User: The target is an antitoxin from Actinomycetes.

Target sequence: MELVSIEARTALVASTEKSEFRDGTAAYDAASMAMIRLAALLERQEMTETAEAALSRDELAAIRTTRNIAAHAGYRNMNDDLLWLAVTERVPDILERLLSALPRA

Starting minibinder sequence: SAKELLEKAKEKVLEAYSKSSKAERLKELFEKAEELSEEGKKSVAKFALKILEKNPNIPPKQALLKIGAATFWAGAPVGWTEEELEEAEEQ

Backbone model:
Amino acid sequence: MELVSIEARTALVASTEKSEFRDGTAAYDAASMAMIRLAALLERQEMTETAEAALSRDELAAIRTTRNIAAHAGYRNMNDDLLWLAVTERVPDILERLLSALPRA
Amino acid sequence: SAKELLEKAKEKVLEAYSKSSKAERLKELFEKAEELSEEGKKSVAKFALKILEKNPNIPPKQALLKIGAATFWAGAPVGWTEEELEEAEEQ
């Protein structure tokens, strides 16, 4: 499931020393891809109700904006503190709320 | 200090966008960032300064969204306007 895959990336980042979290490392790539995948997941038509139920509008805007930052080649060498804060401080709670809000199959 | 770095970032951003209708909103975001922890202030300030250094031609609405995201992830409420929410979707 995509949420579990994103959660695994956040766990990899959390196991990393912040001082070693920078462009060119596996943890940085995991954080960047976690944000890209999270934004893509929330843009799926079937996720609209779940996202509205689980997340604030501020959270949705921040996720979309951060995906654009993470995907832009010109920002790679300055994103480390931003991605670190998002992925270690905020995103795990967002994933838990999304998981809890998913409709049952 | 983190406070001094944040003030420097605020001054540079407001100077860069002084003629934009977004200048007052950017000022509000930096004021919210003043309430962050030392680490949060540094993160917002460093990110804002790198935007101006690496991408000086970024339009004001994009700079506002990016700085707002950094402020949000660092722990401050942003309170996006309807226009800003629509702009975030259009990216």

Advisor: Every structure and binding outcome discussed here is computed, not measured.

User: Describe or two the binding consequence of I58->L in the binder.

Advisor: None predicted. The binder's I58 sits in a loop and rests against target Y75, whereas leucine only grazes that ring. Loosening this contact seems to cost little. The starting design remains the reference, the best so far against which each new design is compared.

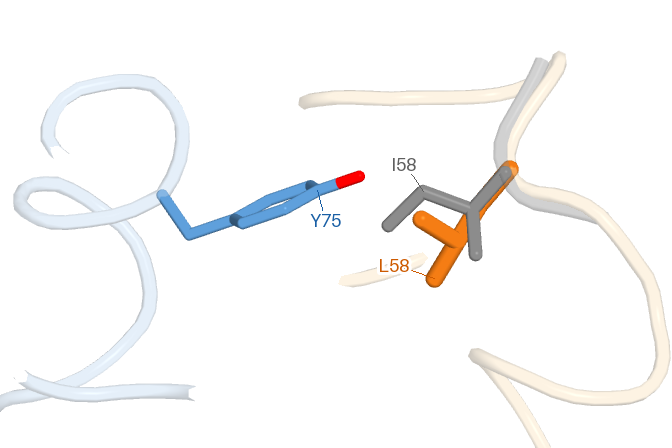
I58->L beside target Y75, with the old binder laid onto the new pose, the old side chain gray, the new one orange and target residues blue. In every panel, a dashed line is a polar contact in that particular model; some don't hold up in repeat predictions, and the text doesn't count them.

User: Does W73->L compromise recognition of the target?

Advisor: Yes, predicted recognition is compromised. From binder helix 4, W73 lies against target M35, A62, I63, A86, R90, V91 and I94, and hydrogen-bonds to T66. Leucine reaches only T66 and A86 and cannot make that bond. Contacts also shift elsewhere, but the likely problem is that leucine is too small for this largely hydrophobic pocket. Tryptophan stays.

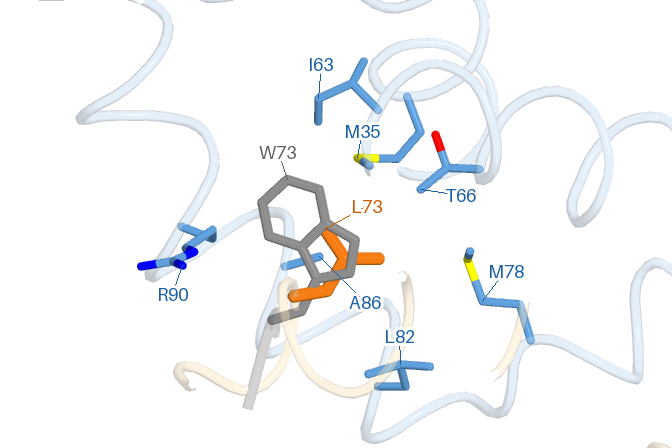
W73->L among target M35, I63, T66, A86 and R90.

User: Is complex formation favoured or disfavoured by F47->R?

Advisor: Disfavoured, in the prediction. F47, on binder helix 3, makes a nonpolar contact with target L82. Arginine instead lies along target M78 and N79 and hydrogen-bonds to the M78 backbone. These new contacts apparently do not repay the loss of the ring against leucine, so F47 is retained.

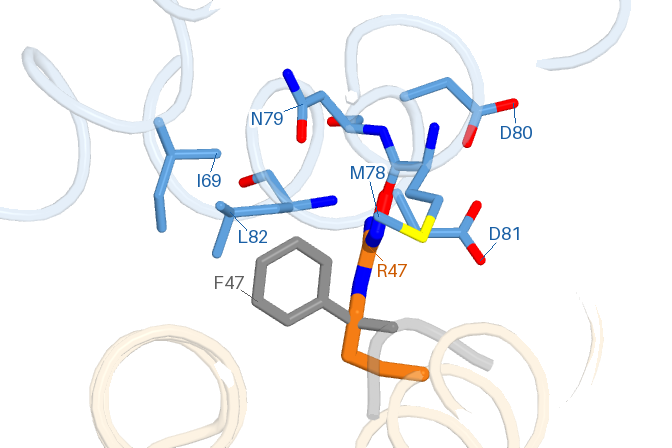
F47->R near target M78, N79 and L82.

User: Hypothetically, would F72->Y make this binder worse or better?

Advisor: Neither, by the prediction. F72, on binder helix 4, covers target D58, E59 and A62. Tyrosine preserves those contacts, reaches target R90 and adds hydrogen bonds to E59 and R90. Such bonds may bring little net gain because they replace bonds to water. The reference is unchanged.

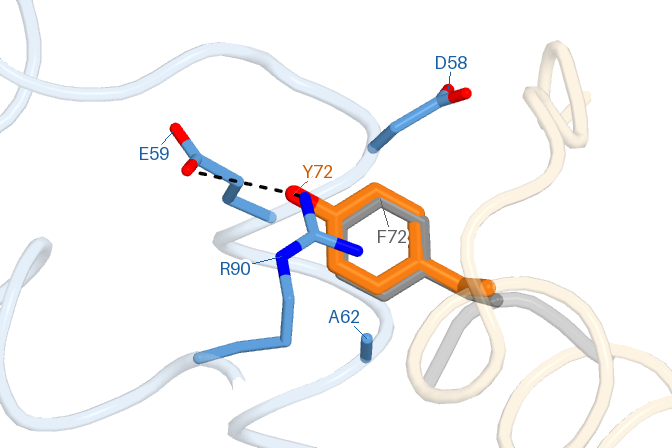
F72->Y with target D58, E59, A62 and R90.

User: What outcome would you anticipate from A9->L?

Advisor: Essentially no change in predicted binding. Position 9 is on binder helix 1, where neither alanine nor leucine makes lasting contact with the target. Some contacts elsewhere rearrange, around target D58, Y75 and D81, without evident benefit, and the mutation is left behind.

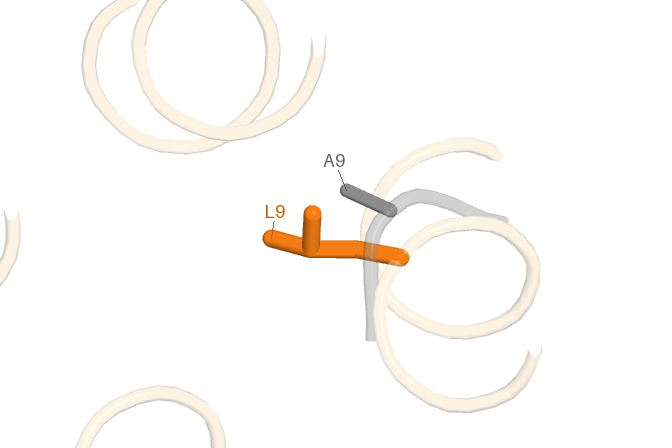
A9->L, with the old binder laid onto the new pose and no target residue near enough to draw.

User: Briefly, what is the binding consequence of E39->D?

Advisor: None to speak of is predicted. E39, on binder helix 3, forms a salt bridge with target K18. Aspartate has the same charge but is one carbon shorter and loses the contact, which suggests that this bridge contributes little. The reference keeps glutamate.

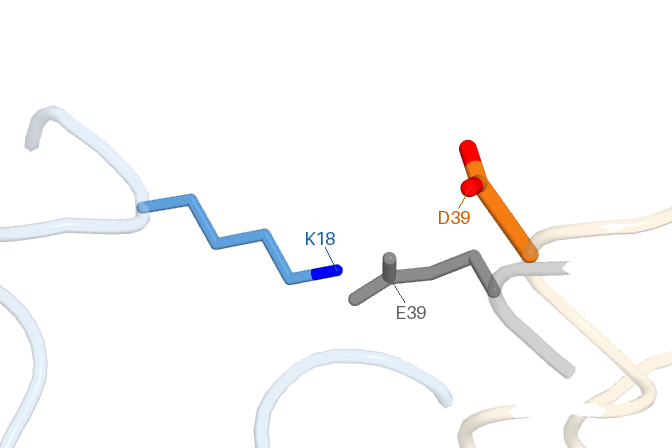
E39->D beside target K18.

User: Does F72->Q compromise recognition?

Advisor: Yes, recognition is expected to suffer. Glutamine still meets target D58 and A62 but loses the ring's contact with E59. Although two of these neighbours are acidic, their carbon atoms and the alanine plausibly form a surface better covered by a nonpolar group than by an amide. The mutation is dropped.

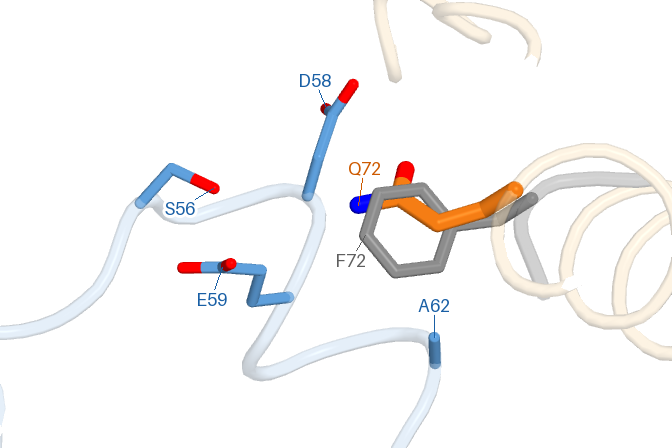
F72->Q with target S56, D58, E59 and A62.

User: Is complex formation favoured or disfavoured by N55->R?

Advisor: Favoured, according to the prediction, and this design becomes the reference. At this binder loop position, both asparagine and arginine lean on target Y75, while binder I58 loses its contact with that ring. Arginine can pair well with aromatic rings, but the contacts alone do not explain the gain.

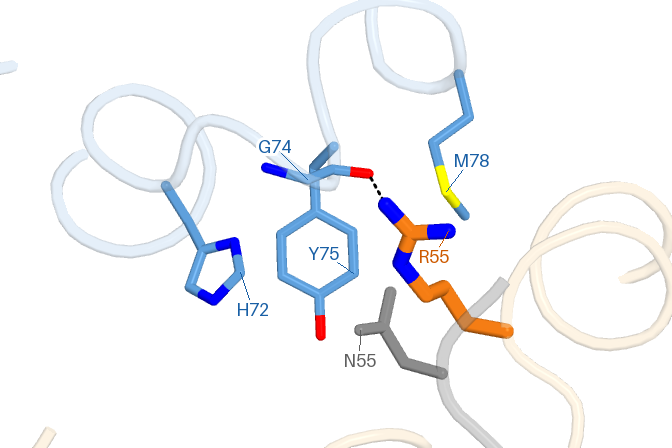
N55->R near target H72, G74, Y75 and M78.

User: With R55 in place, would K66->F make binding worse or better?

Advisor: Neither better nor worse, as modelled. K66, on binder helix 4, touches target I69 and Y75, and phenylalanine adds T65 and M78. Other contacts appear too, while binder W73 loses target M35. A broader set of contacts need not mean a better design, and lysine stays.

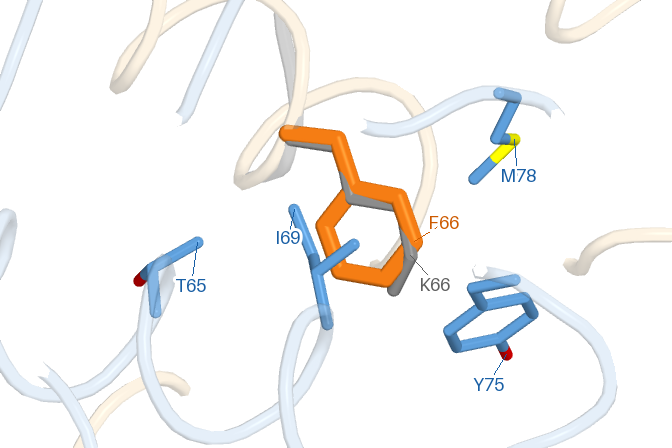
K66->F among target T65, I69, Y75 and M78.

User: What would you anticipate from F72->N?

Advisor: A decline in predicted binding. In the current reference, the binder's F72 lies against target D58, E59, A62 and R90. Asparagine retains only the A62 contact and the backbone hydrogen bond to R90. As with glutamine, a polar amide seems to cover this patch poorly, so it is not adopted.

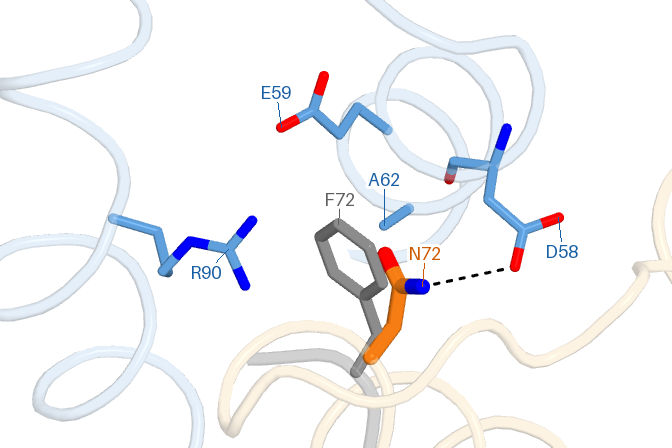
F72->N with target D58, E59, A62 and R90.

User: Sum up the binding consequence of W73->Y.

Advisor: A large predicted decline. Tyrosine keeps a hydrogen bond to target T66 and adds others to the backbone of A62 and I63, but gives up tryptophan's packing against M35, I63, V91 and I94. The extra polar bonds apparently cannot substitute for filling the hydrophobic pocket. W73 stays.

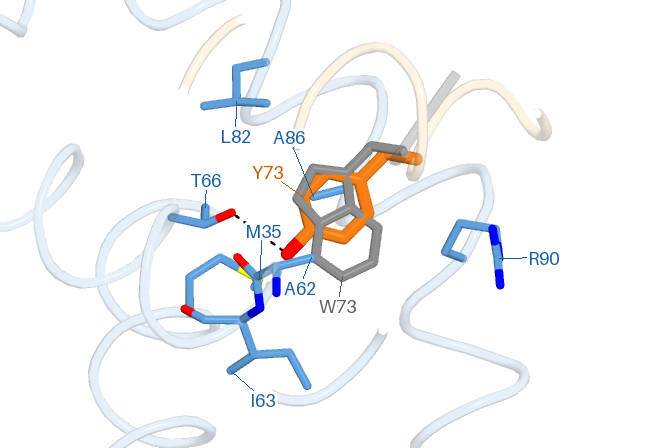
W73->Y among target M35, A62, I63, T66 and R90.

User: Does A88->I compromise recognition?

Advisor: No, predicted recognition improves. On binder helix 5, alanine touches only target A61. Isoleucine extends to target R64 and T65, and its backbone hydrogen-bonds to N68. The larger nonpolar side chain probably fills spare room along the target helix, though changes elsewhere, including a salt bridge from binder K50 to target D81, may contribute. The reference now carries N55->R/A88->I.

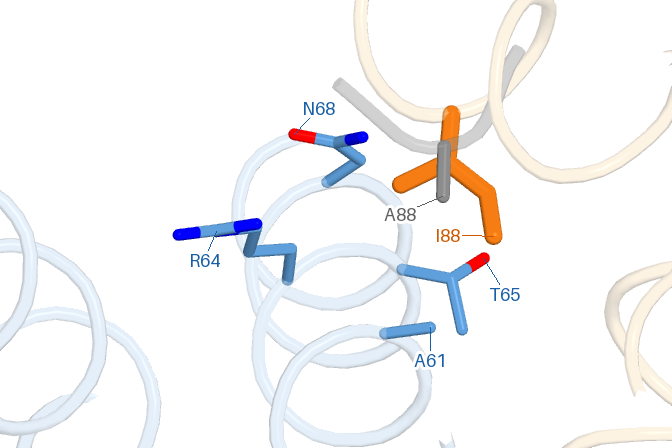
A88->I beside target A61, R64, T65 and N68.

User: Is complex formation favoured or disfavoured by A69->L?

Advisor: Strongly disfavoured, in the prediction. A69, on binder helix 4, just brushes target T65, T66 and L82. Leucine presses against target A62, T65 and L82, while binder K50 loses its salt bridge to target D80 and binder K66 leaves target I69. Extra bulk here may wedge the surfaces out of register, so alanine is retained.

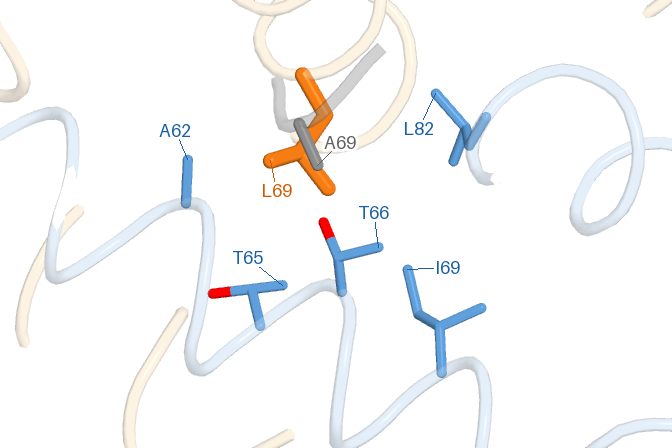
A69->L among target A62, T65, T66, I69 and L82.

User: Hypothetically, would V78->D make binding worse or better?

Advisor: Worse, as computed. V78 sits in a binder loop at the edge of target D58, so aspartate brings two negative charges together. Binder W80 also loses its hydrogen bond to the D58 backbone, and binder I88 loses target T65 and N68. Repulsion is the likely cause, and valine stays.

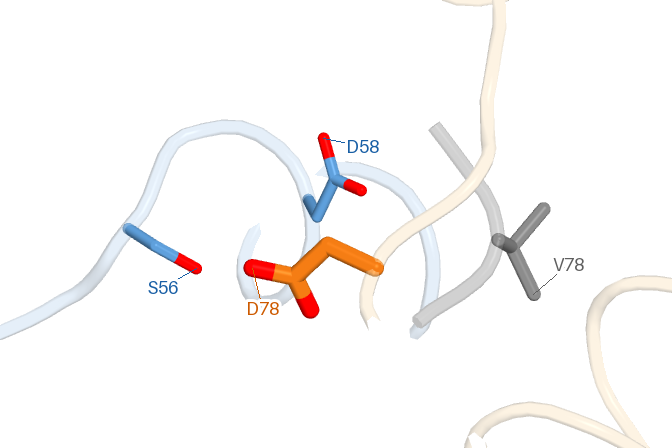
V78->D near target S56 and D58.

User: What outcome would you anticipate from F72->L?

Advisor: An improvement in predicted binding. Leucine keeps the packing with target D58, E59 and A62 and the backbone hydrogen bond to R90, though it no longer rests against that arginine. The backbones of binder V78 and W80 gain hydrogen bonds to target D58. A smaller side chain that is still hydrophobic may cover the patch while letting this loop settle. L72 joins the reference.

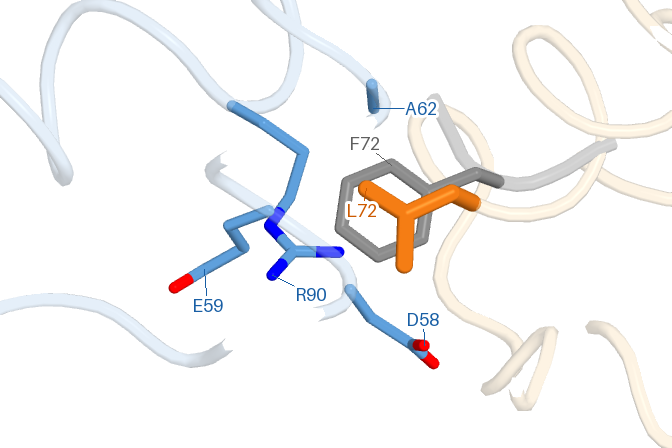
F72->L with target D58, E59, A62 and R90.

User: With L72 next door, what is the consequence of W73->Y, in brief?

Advisor: Again a large predicted decline. Tyrosine hydrogen-bonds to target T66 and the A62 backbone but loses M35, I63, V91 and I94. Changing the neighbour does not appear to relieve the need for tryptophan's larger ring system, so the reference stands.

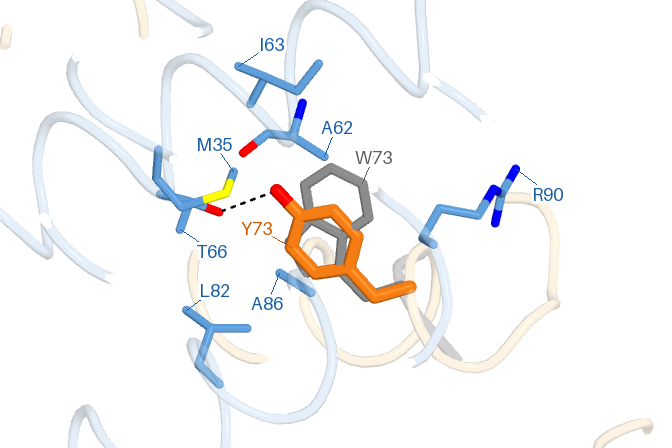
W73->Y in the L72 binder, among target M35, A62, I63, T66 and R90.

User: Which design is best overall?

Advisor: The one carrying N55->R/F72->L/A88->I. It is predicted to bind far better than the starting design, and its interface is modelled with confidence.

Its sequence: SAKELLEKAKEKVLEAYSKSSKAERLKELFEKAEELSEEGKKSVAKFALKILEKRPNIPPKQALLKIGAATLWAGAPVGWTEEELEEIEEQ

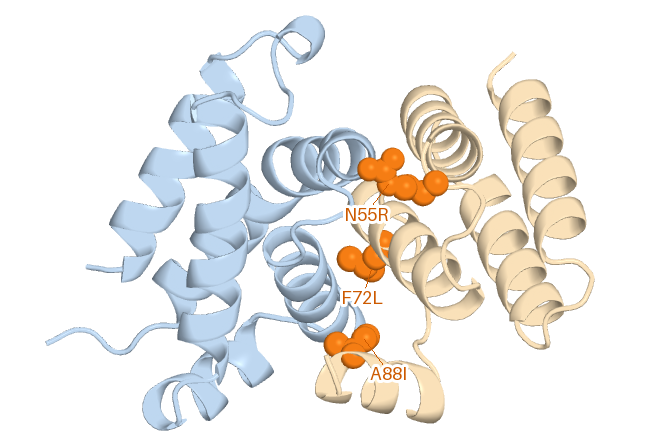
The whole final complex, with the target pale blue, the binder pale orange and the side chains changed by N55->R/F72->L/A88->I as orange spheres.

User: What does this target want from a binder?

Advisor: Above all, the predictions favour tryptophan at binder position 73, filling the pocket lined by target M35, I63, V91 and I94 and hydrogen-bonding to T66. Beside it, they favour a hydrophobic residue at 72, with leucine the best of those tried, and a small one at 69. Further out, they favour phenylalanine at 47 against target L82, and isoleucine at 88 against target A61, R64 and T65. Arginine is preferred to asparagine at 55, where in the final model it lies on target Y75 and M78 and hydrogen-bonds to N77 and the G74 backbone.

In that model, the backbone of the binder loop from 78 to 80 holds target D58. Salt bridges join binder K50 to target D80 and D81, binder E82 to target R57, and binder E89 to target R64, though no design tests these bridges directly.

The predictions argue against smaller replacements for the binder's W73, polar amides at 72, leucine's bulk at 69, arginine at 47 and a negative charge at 78. They repeatedly disfavour giving up hydrophobic packing, even when new hydrogen bonds come in exchange.